User: The target is a DUF5678 domain-containing protein from the Microgenomates group.

Target sequence: MKAIDMTRIYRDYKGKWVALKSPTDMTVVASAKTLQEALFKAQKKGIKMPLMVDIPKEMLPIVGLGKISS

Starting minibinder: HPLRLPSVGIEVPPDASLGLLRVRALRDPNHRIEIAIPFPRDVTADEMRERFRQIGVDLSDEQVRRAKRLFDEALAAN

All structures and binding outcomes here are predicted by computation rather than measured.

How does I37→F/P38→E fare?

Reply: Both positions lie on the binder's fourth strand, where I37 grazes target L51 and P38 rests on target M49 and P50. The variant is predicted to weaken binding greatly, and no reliable complex emerges. Added bulk or a charge against this nonpolar patch could be responsible, but the two mutations cannot be separated.

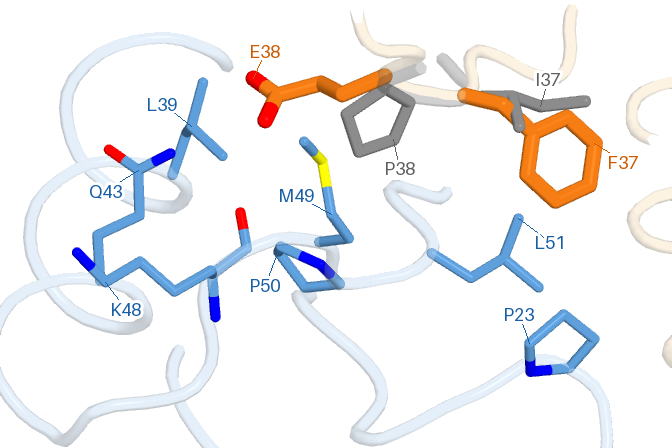
I37→F/P38→E laid onto the parent's pose, with old side chains gray, new ones orange and target residues, including M49, P50 and L51, blue. Here and below, any dashes link polar atoms that lie close in one sampled model; some don't hold up in repeat predictions, and the text doesn't count them.

User: What about P38→Y alone?

Reply: This replaces the proline against target M49 and P50, and it underperforms in silico. The binder has no dependable placement. A compact proline ring probably fits the patch better than a long aromatic side chain.

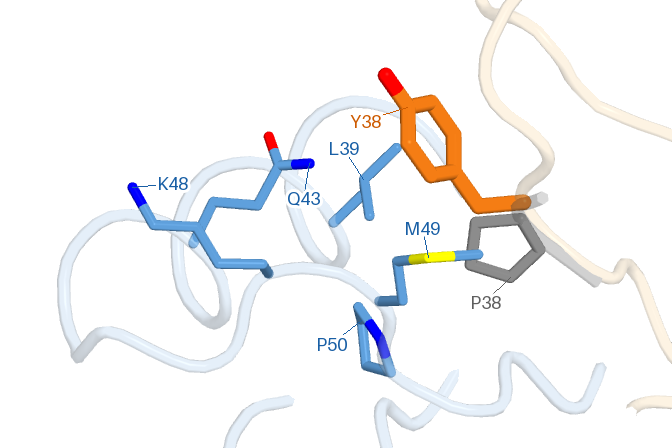
P38→Y near target K48, M49 and P50.

User: What does I33→P do?

Reply: Binder I33, in the loop before the fourth strand, only brushes target Y10, V53 and D54. Predicted binding is improved, and this variant becomes the parent. P33 settles against target Y10 and V53. Proline restricts the backbone, so it may hold the loop in a shape that suits this surface.

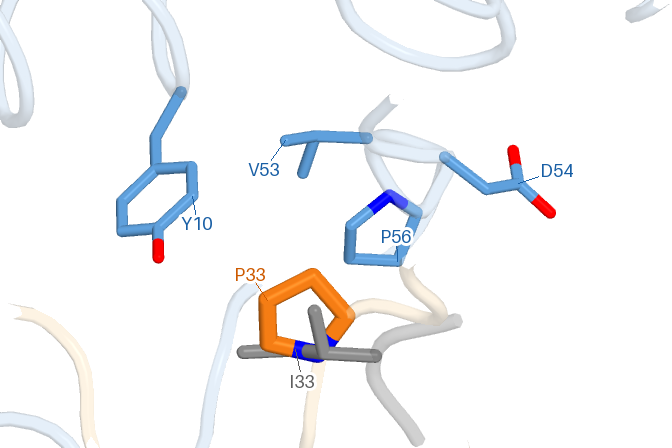
I33→P beside target Y10, V53, D54 and P56.

User: And E34→N/Q54→N?

Reply: Binder E34 lies against target W17 and forms a backbone hydrogen bond with target D54, despite their like charges. Binder Q54, in the first helix, touches target P23. The pair is predicted to be very damaging, leaving no convincing bound arrangement. Shortening both side chains may cost more in packing than removing the repulsion gains, though neither mutation is isolated.

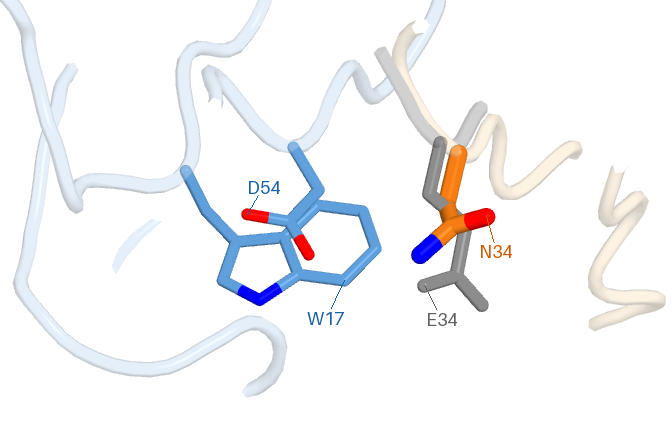
E34→N with target W17 and D54.

User: How about R51→T?

Reply: From the binder's first helix, R51 hydrogen-bonds to the backbone of target M49. Predicted binding is sharply reduced, and the binder's position becomes uncertain. Threonine is probably too short to reach that backbone, and its branching is less suited to a helix.

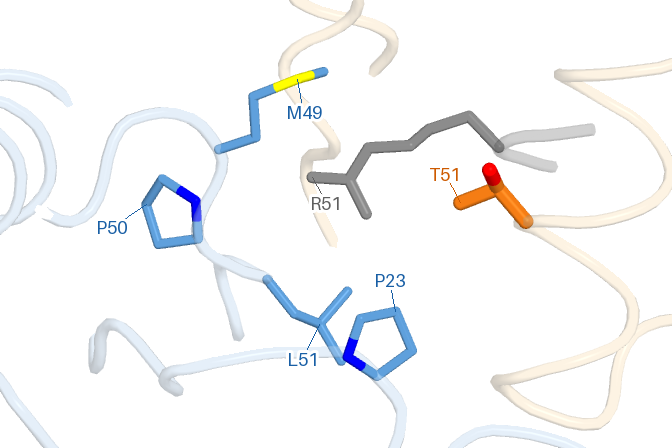
R51→T near target P23, M49, P50 and L51.

User: What happens with A36→L?

Reply: A36, on the binder's fourth strand, nestles among target W17, L35 and M52 and pairs with the M52 backbone. Leucine underperforms badly in silico, with no trustworthy complex. The space likely fits only a small side chain, so a larger one would push the paired strands apart.

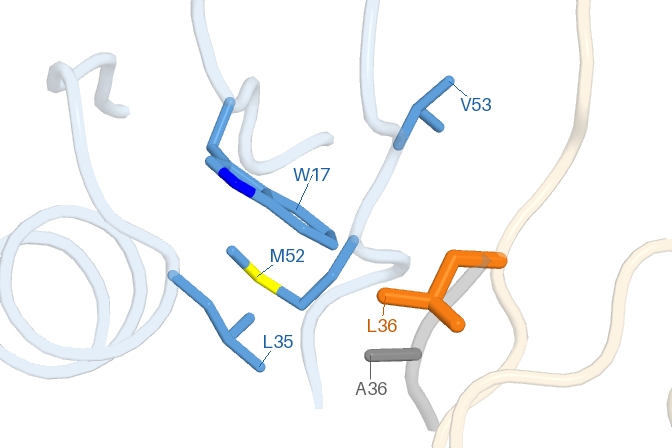
A36→L among target W17, L35, M52 and V53.

User: What is predicted for F71→W?

Reply: F71 sits in the binder's second helix and has no lasting contact with the target. The mutation is predicted to weaken binding severely, and the binder finds no clear docking position. Contacts do not explain this, although the larger ring might disturb the binder's own fold.

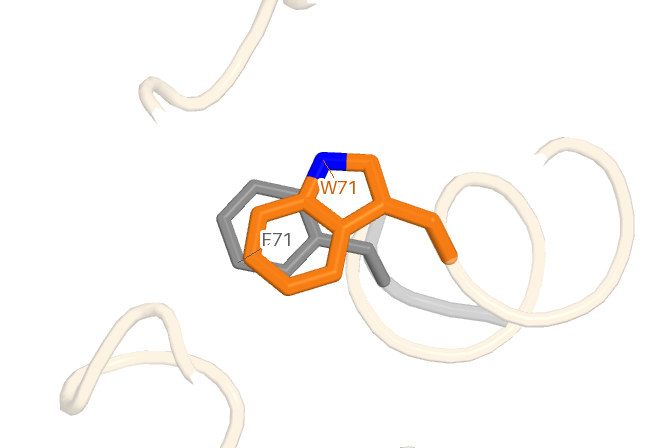
F71→W, with no target residue close enough to draw.

User: And L18→F?

Reply: L18, in a binder loop, leans on target Q36 and F40. Predicted binding is reduced. The binder shifts, and F18 meets target L39, which binder L20 leaves. Binder E11 gains a hydrogen bond to target Q36, and binder R22 reaches target W17. The ring seems to force a less favorable seating despite these new contacts.

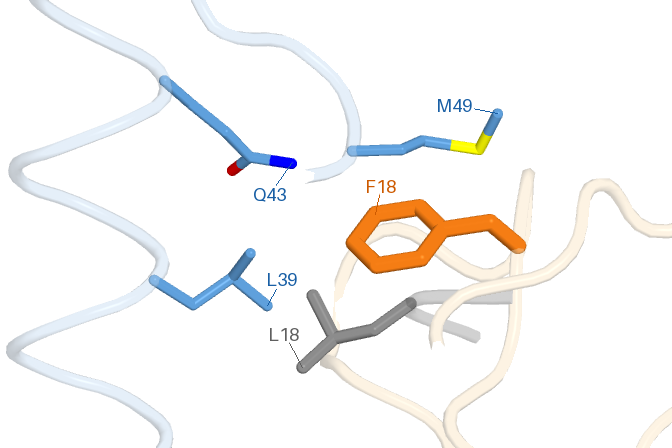
L18→F near target L39, Q43 and M49, with the parent laid onto the new pose.

User: How does P38→D compare with the parent?

Reply: It removes the binder proline that covers target M49 and P50, and is predicted to be highly damaging. No credible bound structure results. Aspartate presumably brings a poorly accommodated charge to a nonpolar surface while giving up proline's rigidity.

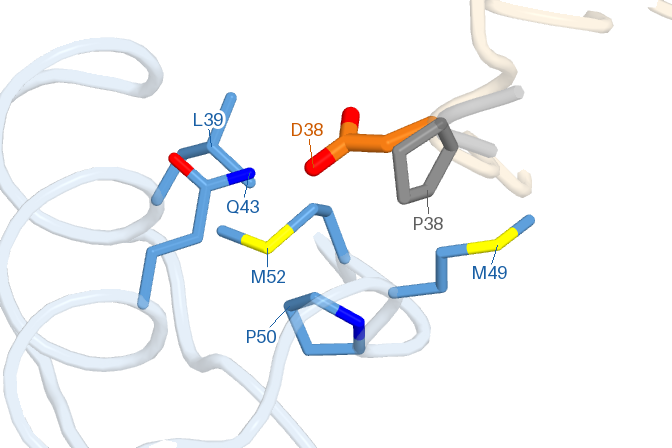
P38→D laid onto the parent's pose, near target M49, P50 and M52.

User: What about R41→K?

Reply: Binder R41 is a loop residue without a persistent target contact. This variant outperforms the parent by a wide margin in silico and is carried forward. K41 makes no persistent contact either, but the binder repositions: its L18 gains target L35, its L20 leaves target L39, and its I55 leaves target P23. The benefit appears indirect, and the contacts do not show why lysine causes it.

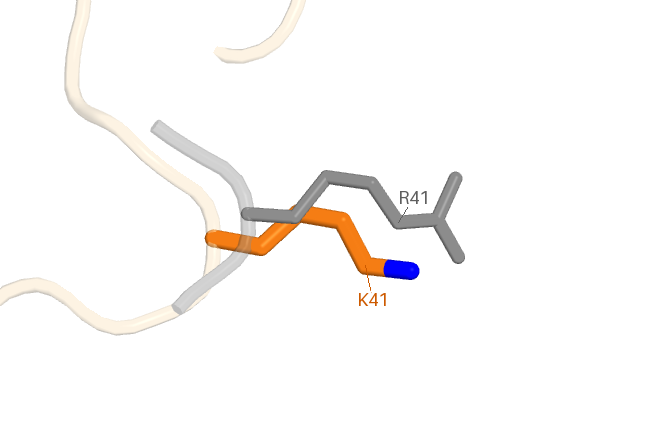
R41→K, with no target residue near enough to show.

User: What does P38→F do to this parent?

Reply: Binder P38 still sits against target M49 and P50. With phenylalanine, predicted binding is greatly reduced and the complex cannot be placed reliably. Being nonpolar is evidently not enough, which suggests that proline's size or backbone shape is what matters.

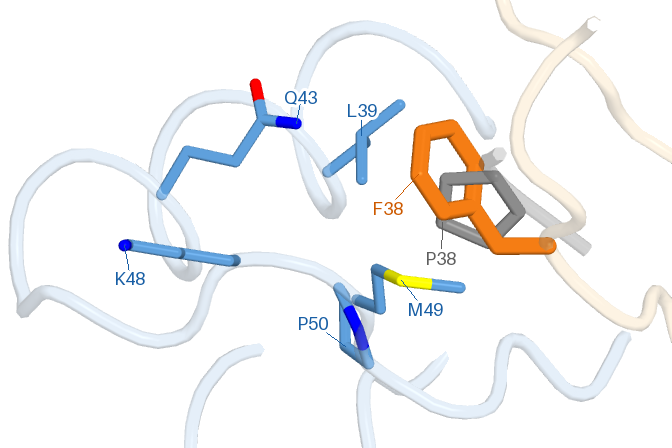
P38→F near target K48, M49 and P50.

User: And A25→L/G56→Q?

Reply: A25, on the binder's third strand, has no regular target partner, while binder G56, in a loop, makes a backbone hydrogen bond to target S69. The variant underperforms heavily in silico. Neither new residue holds a contact. In a shifted pose, binder I55 regains target P23, but binder L18 loses target L35 and Q36, and binder P33 loses target V53. Those losses may explain the result, and either mutation could cause them.

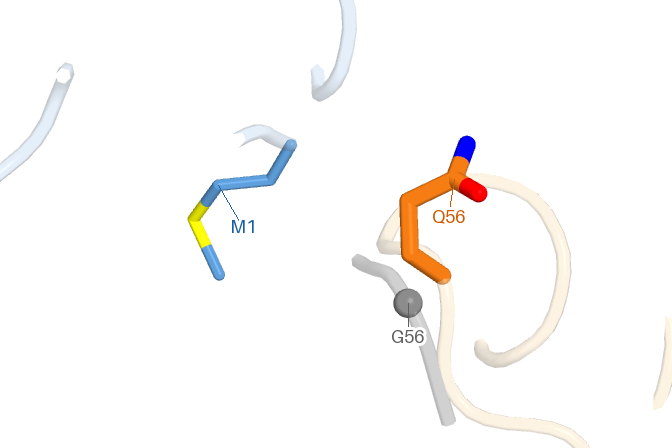
G56→Q near target M1, with the parent laid onto the new pose.

User: How does F71→W fare with K41 in place?

Reply: Binder F71 still makes no sustained contact with the target. The mutation is again predicted to be very damaging. W71 gains no partner, the pose moves, and binder P33 parts from target Y10. Similar outcomes in both parents suggest that F71 supports the binder's shape.

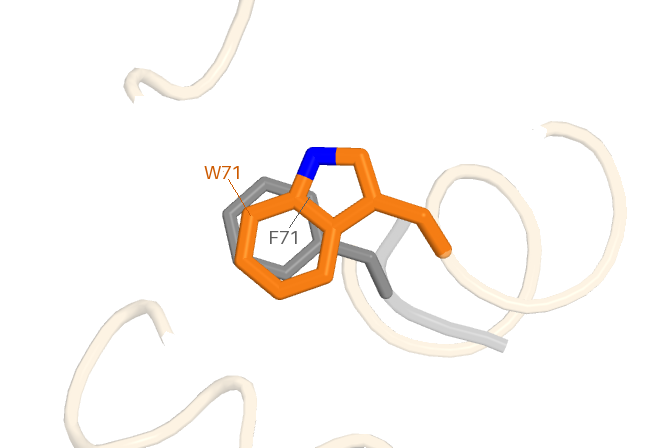
F71→W, with no target residue within drawing range.

User: What happens with P13→A/D46→E?

Reply: Neither P13, on the binder's second strand, nor D46, in its first helix, steadily touches the target. The pair is predicted to be advantageous, so both mutations join the parent. The new residues also stay off the target, leaving the gain unexplained by contacts. Alanine may relax the strand or glutamate may favor the helix, but neither can be credited alone.

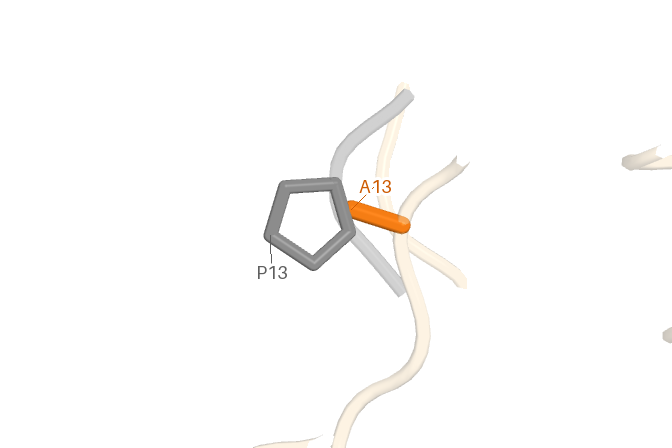
P13→A, with no target residue close enough to appear.

User: How about D15→Y/R32→S?

Reply: D15, on the binder's second strand, has no stable target contact, and binder R32, in a loop, skims target P56. Together the mutations are predicted to weaken binding substantially. Y15 now rests on target L35 while binder R22 loses that contact, and S32 still skims P56. Tyrosine may displace R22, though an effect of the serine cannot be excluded.

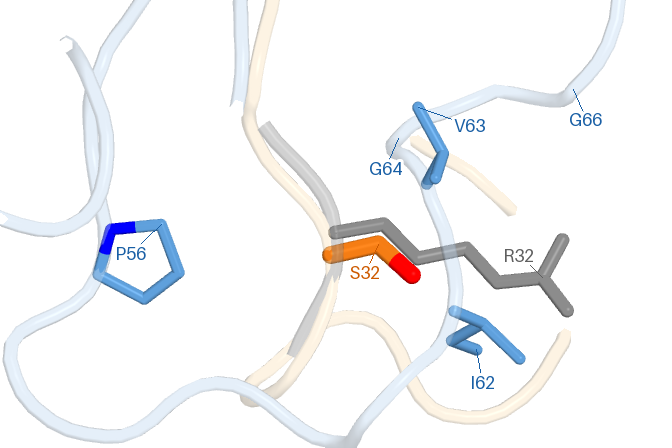
R32→S near target P56, I62 and V63.

User: And N30→D/R32→M?

Reply: In the same binder loop, N30 lightly touches target P56 and E58, and R32 grazes P56. Predicted binding is essentially unchanged, so the parent stays. D30 keeps the faint contacts, M32 lies against target L60, and binder P33 trades target V53 for M59. The gains and losses may roughly cancel.

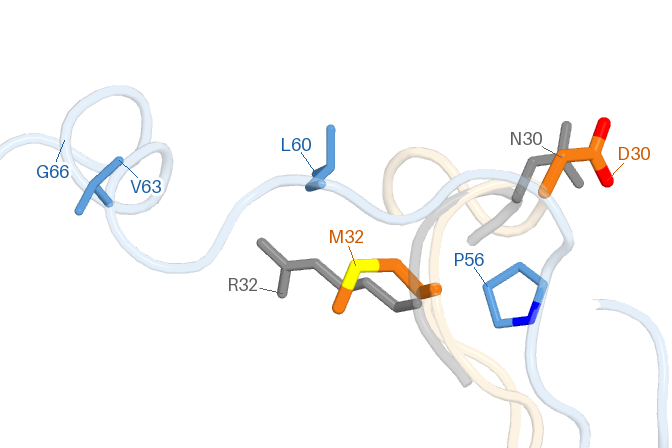
N30→D/R32→M near target P56, L60 and V63.

User: What is predicted for L18→A/A36→L?

Reply: Binder L18 covers target L35, Q36 and L39, while binder A36 fits against target W17, L35 and M52 and bonds to the M52 backbone. The variant falls far below the parent in silico, with no well-defined complex. A36→L was very damaging alone in an earlier parent and may suffice here, so the cost of trimming L18 is unknown.

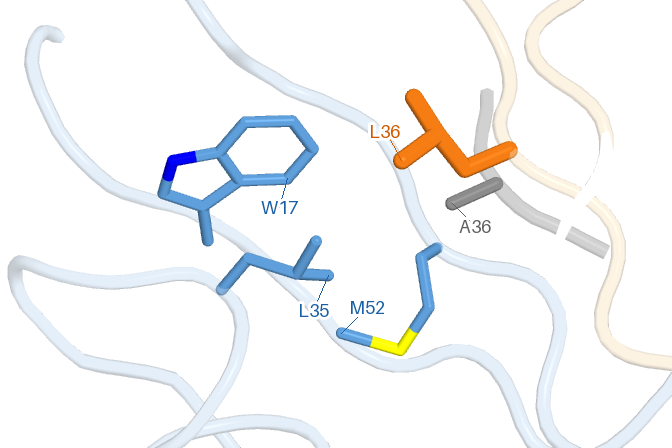
A36→L against target W17, L35 and M52.

User: Which design comes out best overall?

Reply: The one carrying P13→A/I33→P/R41→K/D46→E. It far outperforms the starting design in silico, and its interface is predicted with confidence.

Final sequence: HPLRLPSVGIEVAPDASLGLLRVRALRDPNHRPEIAIPFPKDVTAEEMRERFRQIGVDLSDEQVRRAKRLFDEALAAN

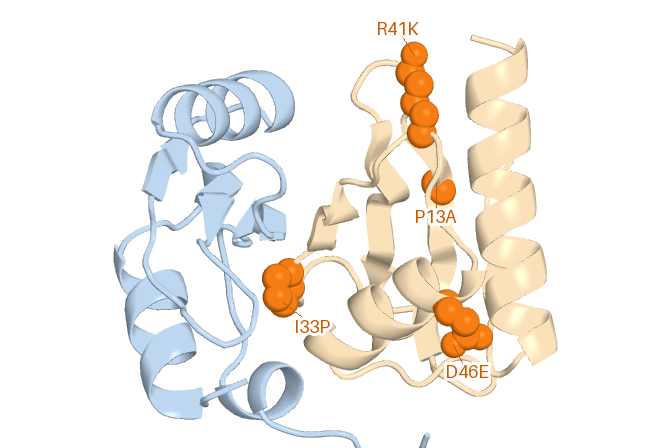
The final complex, with the target pale blue, the binder pale orange and side chains that differ from the start as orange spheres.

User: What does this target want from a binder?

Reply: The predictions favor a strand that pairs with the target's backbone, joining binder E34 to target D54 and binder A36 to target M52. Along it, binder E34 also touches target W17, and binder I35 meets target L51. Binder position 36 appears to need a small side chain. Proline is favored at binder position 33, against target Y10 and V53, and at 38, against target M49 and P50.

Mostly nonpolar contacts surround this strand. Binder L18, L20 and R22 gather on target L35, with leucine preferred over phenylalanine at 18. Binder H31 meets target E58 and L60, while binder P40, Q54 and I55 meet target M49, P23 and L51, respectively. Away from the target, the predictions favor K41, F71 and the A13/E46 pair in the binder, for reasons the contacts leave open. They also prefer arginine to threonine at binder position 51, although its hydrogen bond is not among the final contacts.

In the binder, the predictions argue against bulk at 36, acidic or aromatic residues at 38, tryptophan at 71, and shortening E34 and Q54 together.